Q: The target is a YrzI family small protein: MSLLFKFGLMKLSLESLERVKNDTENRIKDGLHSNNQTYIEDQTRKHQDILDELARRKQTTVVYTK
The starting binder is a nanobody: EVQLVESGGGLVQPGGSLRLSCAASGFDLFFAAMYWVRQAPGKGLEWVSEIKTVTGTTKYPDSVKGRFTISRDNAKNTLYLQMNSLRPEDTAVYYCAKGLGGQGPGEYDYRGQGTLVTVSS

Co-folded model of the target and the binder:
Amino acid sequence: MSLLFKFGLMKLSLESLERVKNDTENRIKDGLHSNNQTYIEDQTRKHQDILDELARRKQTTVVYTK
Amino acid sequence: EVQLVESGGGLVQPGGSLRLSCAASGFDLFFAAMYWVRQAPGKGLEWVSEIKTVTGTTKYPDSVKGRFTISRDNAKNTLYLQMNSLRPEDTAVYYCAKGLGGQGPGEYDYRGQGTLVTVSS
Repeated sequence: MSLLFKFGLMKLSLESLERVKNDTENRIKDGLHSNNQTYIEDQTRKHQDILDELARRKQTTVVYTK
Repeated sequence: EVQLVESGGGLVQPGGSLRLSCAASGFDLFFAAMYWVRQAPGKGLEWVSEIKTVTGTTKYPDSVKGRFTISRDNAKNTLYLQMNSLRPEDTAVYYCAKGLGGQGPGEYDYRGQGTLVTVSS
């Protein structure tokens, strides 16, 4: 997981970040169809980084549990 | 628009079982971390299960581990909670929740209206 990739996400507009998220999800679907496990794992890690950046921006206080 | 609709709650005797459903719309369940949380009368929200994006790895707190099982059916875009060996302390309104960021319990941005589970003799 590259620190440069994470920094790149932080610079993206919300619109661009959402587009990168959708593209990554489509790549995961493609990897599943082609049974390319290494590719799926790589894209899943990127997907998680994208979700983490979205969460960082939202600062939600909707619900917390212990 | 994200919507989550819980169902399957009801009255059950201690030791019984119940299966809750959560119909999701407005997003693909496969790409979201999903949770079941509950709120007992007069209490705060307590996390009771998690299923992660893509891999489907599950996690439970000790209070329900071994008794509760979270699962999903991606074709129906539906989340489930199988609850076995129910106890009176499991009495609560149960909510499904969509994770914000998909990391760790307690971080989510949407939940349903809930379904009541009452465990009583």

A: All structures and binding outcomes here are computed predictions, not measurements.

Q: Numbering each chain sequentially, would the binder bind better or worse after G101H/G106Y?

A: Worse, the prediction says. In the binder's CDR3, Gly101 grazes target Leu51, Asp52 and Ala55, while Gly106 has no stable partner. With both replaced by rings, the binder cannot be placed reliably. Crowding or lost loop flexibility is plausible, but neither change can be singled out.

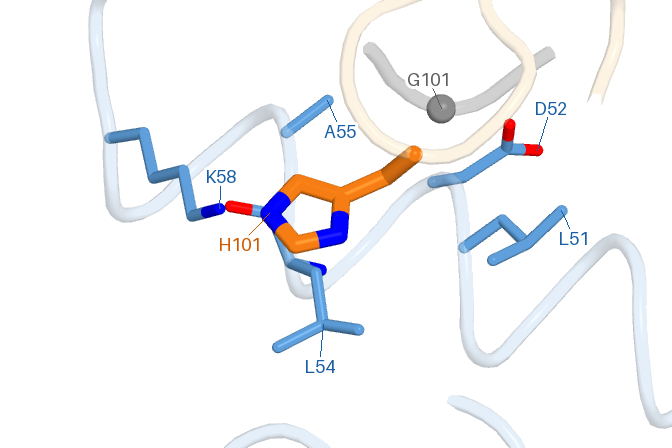
G101H laid onto the earlier pose near target Leu51, Asp52 and Ala55, with the old residue gray, the new one orange and the target's residues blue. These views use one predicted model apiece and draw its polar contacts as dashes; a bond that most other predictions lack is treated as absent in the text.

Q: Is F31Y affinity-enhancing, affinity-reducing or neutral toward the target?

A: Strongly affinity-reducing, as modelled. The binder's Phe31, in CDR1, nestles against target Glu25, Ile28, Lys29 and His47. Tyrosine adds only a hydroxyl, yet no dependable binding arrangement emerges, suggesting that this helical patch prefers a plain nonpolar ring. The starting design stays ahead.

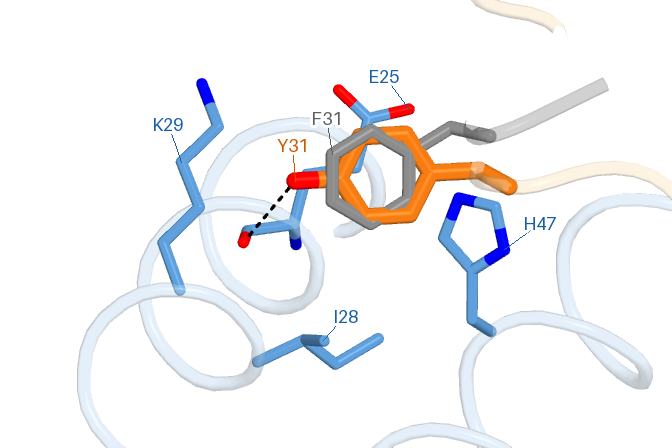
F31Y with target Glu25, Ile28, Lys29 and His47.

Q: T53A/E107Q would impair recognition of the target. True?

A: Not true; recognition is predicted to improve. The binder's Thr53, in CDR2, brushes target His47, Gln48 and Leu51, and the smaller alanine still brushes His47 and Leu51. In CDR3, Glu107 has no lasting contact, whereas uncharged Gln107 rests against target Thr60. Either change could be responsible, and both carry forward.

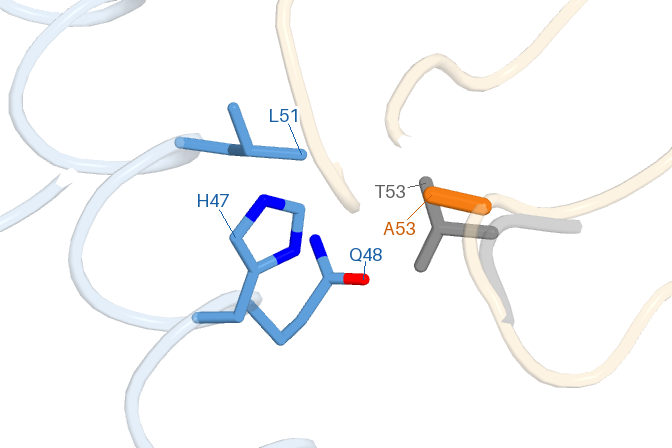
T53A with target His47, Gln48 and Leu51.

Q: Would V54Q/G101Y strengthen how the binder grips the target?

A: No, the modelled grip is far weaker than in the best design so far. The binder's Val54, in CDR2, lies against target Ile28 and Thr44, and its Gly101 skims target Leu51 and Asp52. The variant puts a polar group at the first site and bulk at the second. Either could hurt, but its placement is too uncertain to tell.

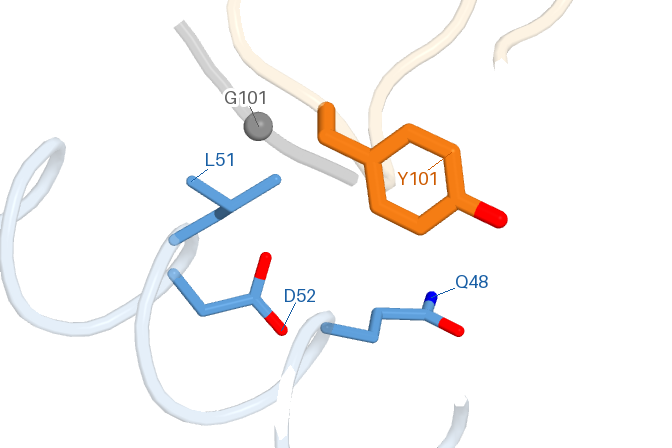
G101Y with target Gln48, Leu51 and Asp52.

Q: Does G101Y alone reduce the binder's affinity for the target?

A: Yes, it reduces the predicted affinity. Where glycine makes only glancing contact, tyrosine leans on target Leu54, Ala55 and Lys58. But the binder's Leu100 leaves target Ala55, its Gly102 loses a backbone hydrogen bond to target Asp52, and its Asp109 loses a salt bridge to target Lys58. The ring seems to cost its neighbours more than it gains. The larger drop with V54Q included suggests that glutamine does harm too.

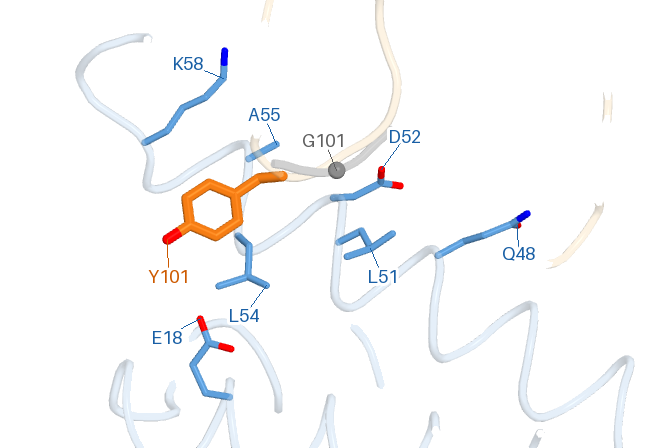
G101Y with target residues including Leu54, Ala55 and Lys58.

Q: Would the binder bind better or worse after V54N/G106I?

A: Worse, by prediction. The binder's Asn54 keeps target Thr44 and hydrogen-bonds to His47, but gives up valine's packing with Ile28. Its Ile106 meets target Tyr64, where glycine only grazes Val62 and Val63.

Elsewhere, binder Asp28 gains a salt bridge to target Lys29, and binder Gly101 and Gln103 gain backbone hydrogen bonds to target Gln48 and Asp52, respectively. However, binder Phe30 leaves target Leu32, and binder Gly102 loses its bond to Asp52. The new polar contacts may not repay the lost nonpolar packing, though the two changes cannot be separated.

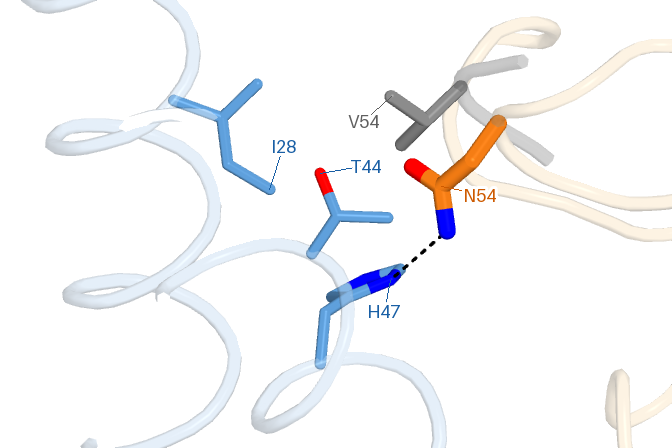
V54N with target Ile28, Thr44 and His47.

Q: How would you classify G102S: affinity-enhancing, affinity-reducing or neutral?

A: Affinity-enhancing, as computed. The binder's Gly102, in CDR3, offers only a backbone hydrogen bond to target Asp52. Serine keeps it, adds a side-chain hydrogen bond to the same residue, and settles against target Gln48 and Leu51 as the binder shifts. A small hydroxyl donor seems well matched to that carboxylate. G102S joins the best design so far.

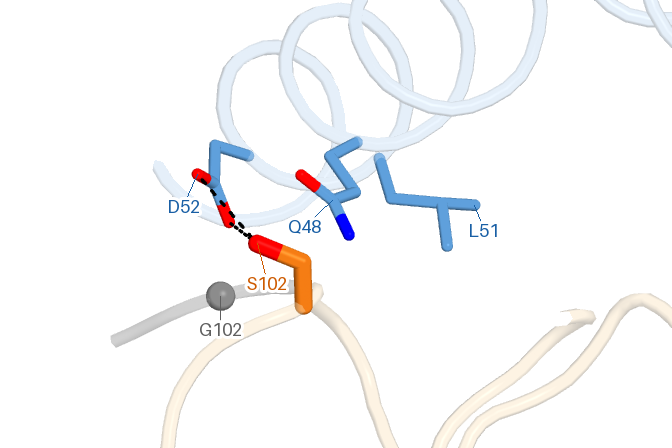
G102S with target Gln48, Leu51 and Asp52.

Q: F31Y/T55N would impair recognition of the target. Is that true?

A: True, predicted recognition is severely impaired. The binder's Tyr31 retains phenylalanine's contacts with target Glu25, Ile28, Lys29 and His47, and adds a hydrogen bond to the Glu25 backbone. In CDR2, position 55 trades a faint contact with target Thr44 for one with Gln48, and the binder moves. These contacts don't explain the drop, but tyrosine is the likelier cause, given its effect alone.

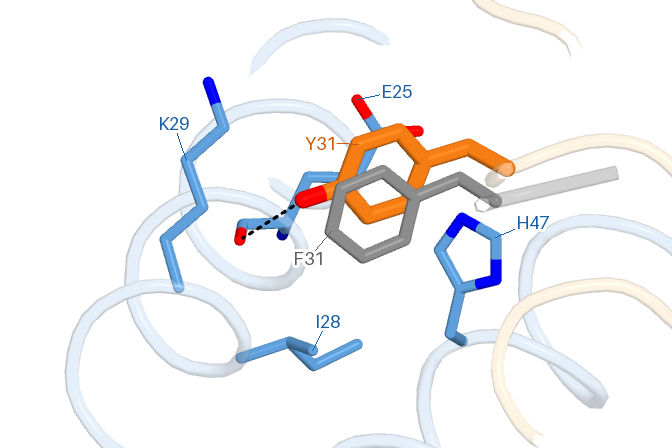
F31Y beside target Glu25, Ile28, Lys29 and His47.

Q: Would A33P/K52L strengthen the binder's grip?

A: Yes, it is expected to strengthen binding, and both changes are kept. The binder's Ala33, in CDR1, has no consistent contact, and proline only just reaches target Leu51. At binder position 52, in CDR2, neither lysine nor leucine steadily engages the target. The contacts explain little; proline might stiffen the loop carrying Phe31, but that is conjecture.

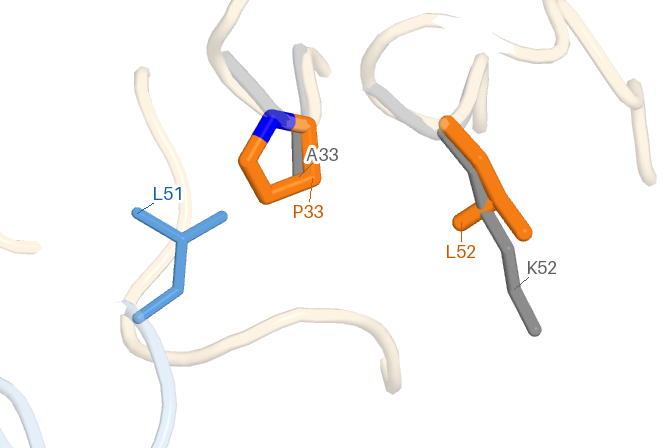
A33P/K52L with target Leu51.

Q: Does S102K reduce affinity for the target?

A: Yes, computed affinity falls. The binder's Lys102 keeps the packing with target Gln48 and the backbone bond to Asp52, but serine's side-chain hydrogen bond disappears and the binder repositions. Lysine forms no salt bridge with Asp52 despite its opposite charge, perhaps because it is too long.

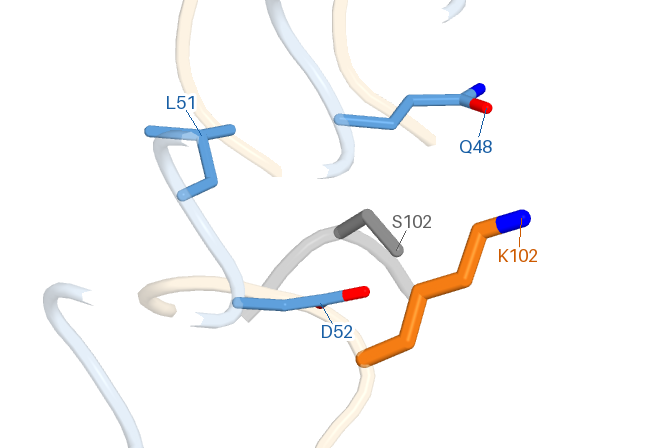
S102K with target Gln48, Leu51 and Asp52.

Q: Would binding be better or worse after L100I?

A: Neither, it is predicted to be similar. The binder's Leu100, in CDR3, lies along target Lys58. Isoleucine instead meets target Ala55 and Thr60 in a shifted arrangement, and binder Gln107 gains a hydrogen bond to Thr60. The exchange looks about even, and Leu100 stays.

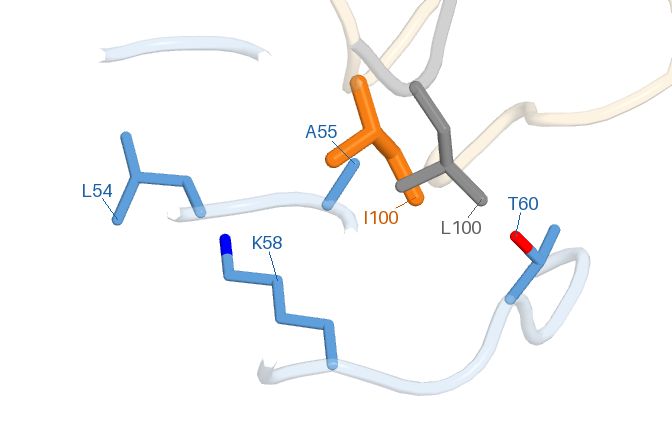
L100I with target Leu54, Ala55, Lys58 and Thr60.

Q: Is D28R/F31N affinity-enhancing, affinity-reducing or neutral?

A: Sharply affinity-reducing in the prediction, with no trustworthy placement of the binder. In CDR1, Asp28 lightly touches target Lys29, so arginine could bring like charges together. Asparagine removes the Phe31 ring that covers target Glu25, Ile28, Lys29 and His47. Losing that ring is a plausible cause, though this variant doesn't isolate it.

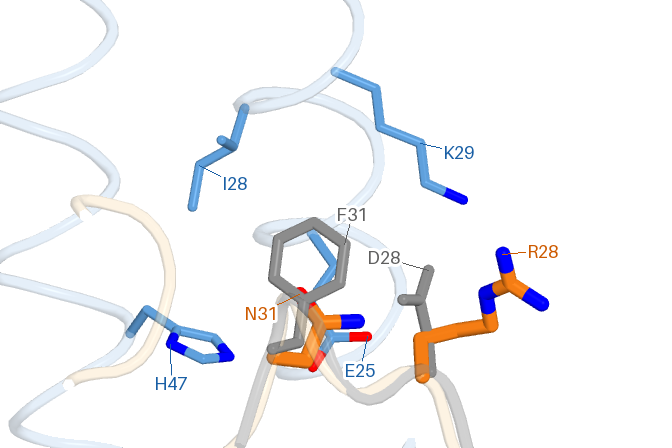
D28R/F31N laid onto the earlier pose, with target Glu25, Ile28, Lys29 and His47.

Q: G101L/Q107F would impair recognition. True?

A: True, and the predicted loss is large. The binder's Gly101 skims target Leu51, Asp52 and Ala55, and its Gln107 skims target Gln59. With bulky hydrophobic residues at both, no reliable complex emerges. That fits the idea that position 101 needs to stay small or flexible, although Phe107 may contribute.

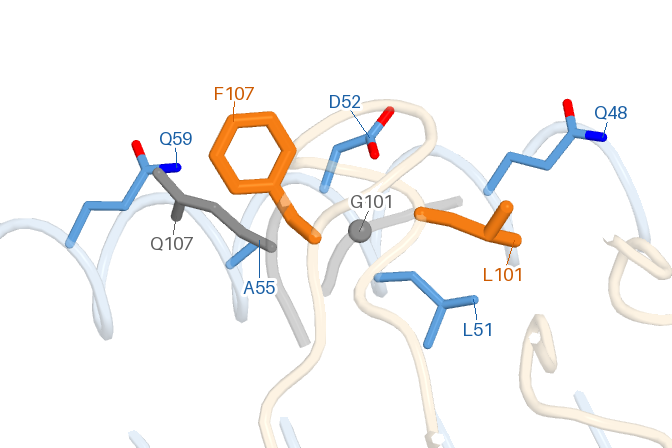
G101L/Q107F laid onto the earlier pose, with target Leu51, Asp52, Ala55 and Gln59.

Q: Would Q107E strengthen how the binder holds the target?

A: No, modelled binding stays roughly where it is. The binder's Gln107 has only a marginal contact with target Gln59, and the restored glutamate has no stable one as the binder shifts. This hints that T53A matters more in the earlier T53A/E107Q pair, although the surrounding design now differs. Gln107 is retained.

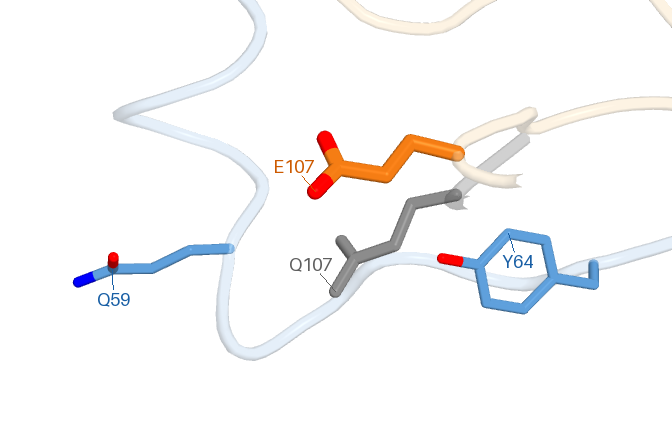
Q107E with target Gln59 and Tyr64.

Q: Does S102T/Q107V reduce the binder's affinity?

A: Yes, it lowers the expected affinity. The binder's Thr102 preserves serine's hydrogen bonds to target Asp52 and packing with Gln48, and also presses against Asp52. Its Val107 grazes target Val62 in place of Gln59, and the binder shifts. No lost bond explains the result; threonine's extra methyl or the valine could be responsible.

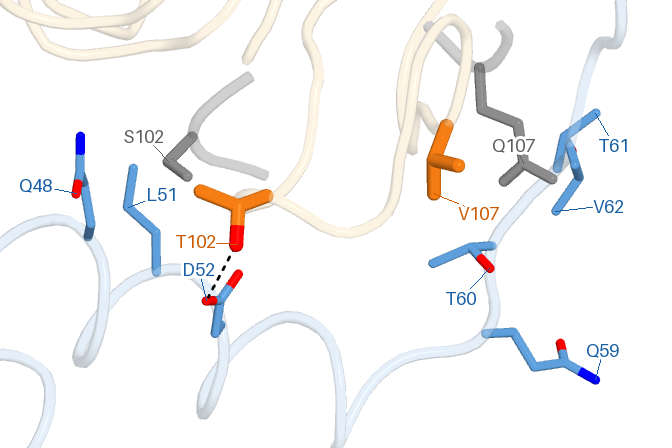
S102T/Q107V with target residues including Gln48, Asp52, Gln59 and Val62.

Q: Would the binder bind better or worse after P33H/Q107V?

A: Worse, according to the prediction. The binder's His33 sits more fully against target Leu51 than proline does, and its Val107 again trades a light touch on target Gln59 for one on Val62. As the binder moves, its framework Leu45 meets target Tyr64 and its Ser102 hydrogen-bonds to target Gln48. These gains don't account for the decline. Q107V is shared with the previous variant but never appears alone, so the cause stays open.

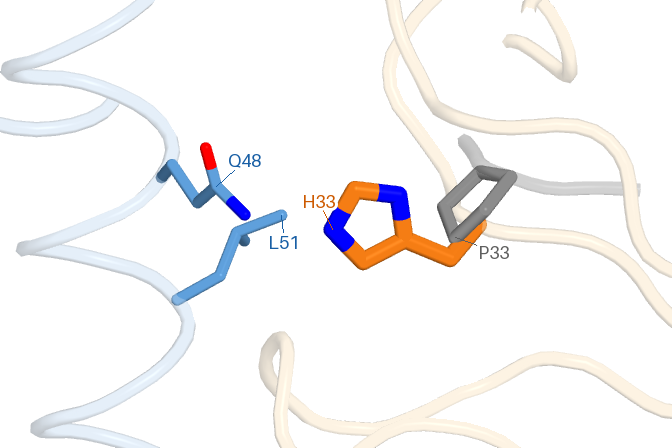
P33H with target Gln48 and Leu51.

Q: Which design is best overall?

A: The one carrying A33P/K52L/T53A/G102S/E107Q, predicted to bind far better than the start, with a confidently modelled interface: EVQLVESGGGLVQPGGSLRLSCAASGFDLFFAPMYWVRQAPGKGLEWVSEILAVTGTTKYPDSVKGRFTISRDNAKNTLYLQMNSLRPEDTAVYYCAKGLGSQGPGQYDYRGQGTLVTVSS

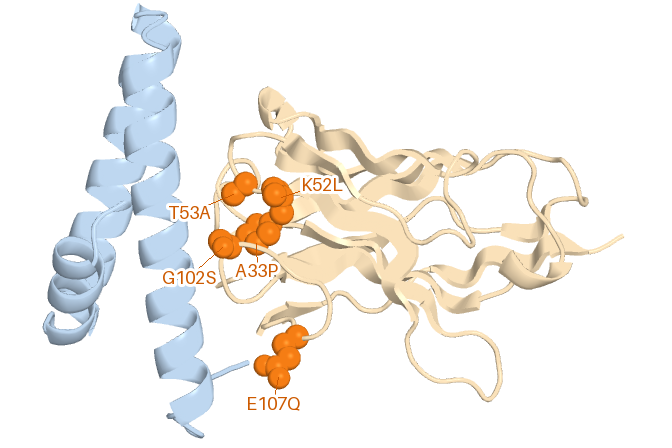
The final complex, with the target pale blue, the binder pale orange and side chains that differ from the start as orange spheres.

Q: What does this target want from a binder?

A: The predictions favor nonpolar packing on its helical surface: binder Phe30 on target Leu32, Phe31 on target Glu25, Ile28, Lys29 and His47, and Val54 on target Ile28 and Thr44. In CDR3, they favor leucine or isoleucine at 100, glycine at 101, a small serine at 102 bonding to target Asp52, and acidic Asp109 paired with target Lys58. The binder's Pro33, Leu52 and Ala53 arrive in favorable pairs of changes despite little direct contact, and position 107 accepts glutamine or glutamate.

They disfavor tyrosine at binder positions 31 and 101 and lysine at 102. Less certainly, because the evidence comes from paired changes, they also disfavor asparagine at 31, polar amides at 54, other large residues at 101 and valine at 107. Extra contacts alone do not ensure better predicted binding, especially when they displace existing ones.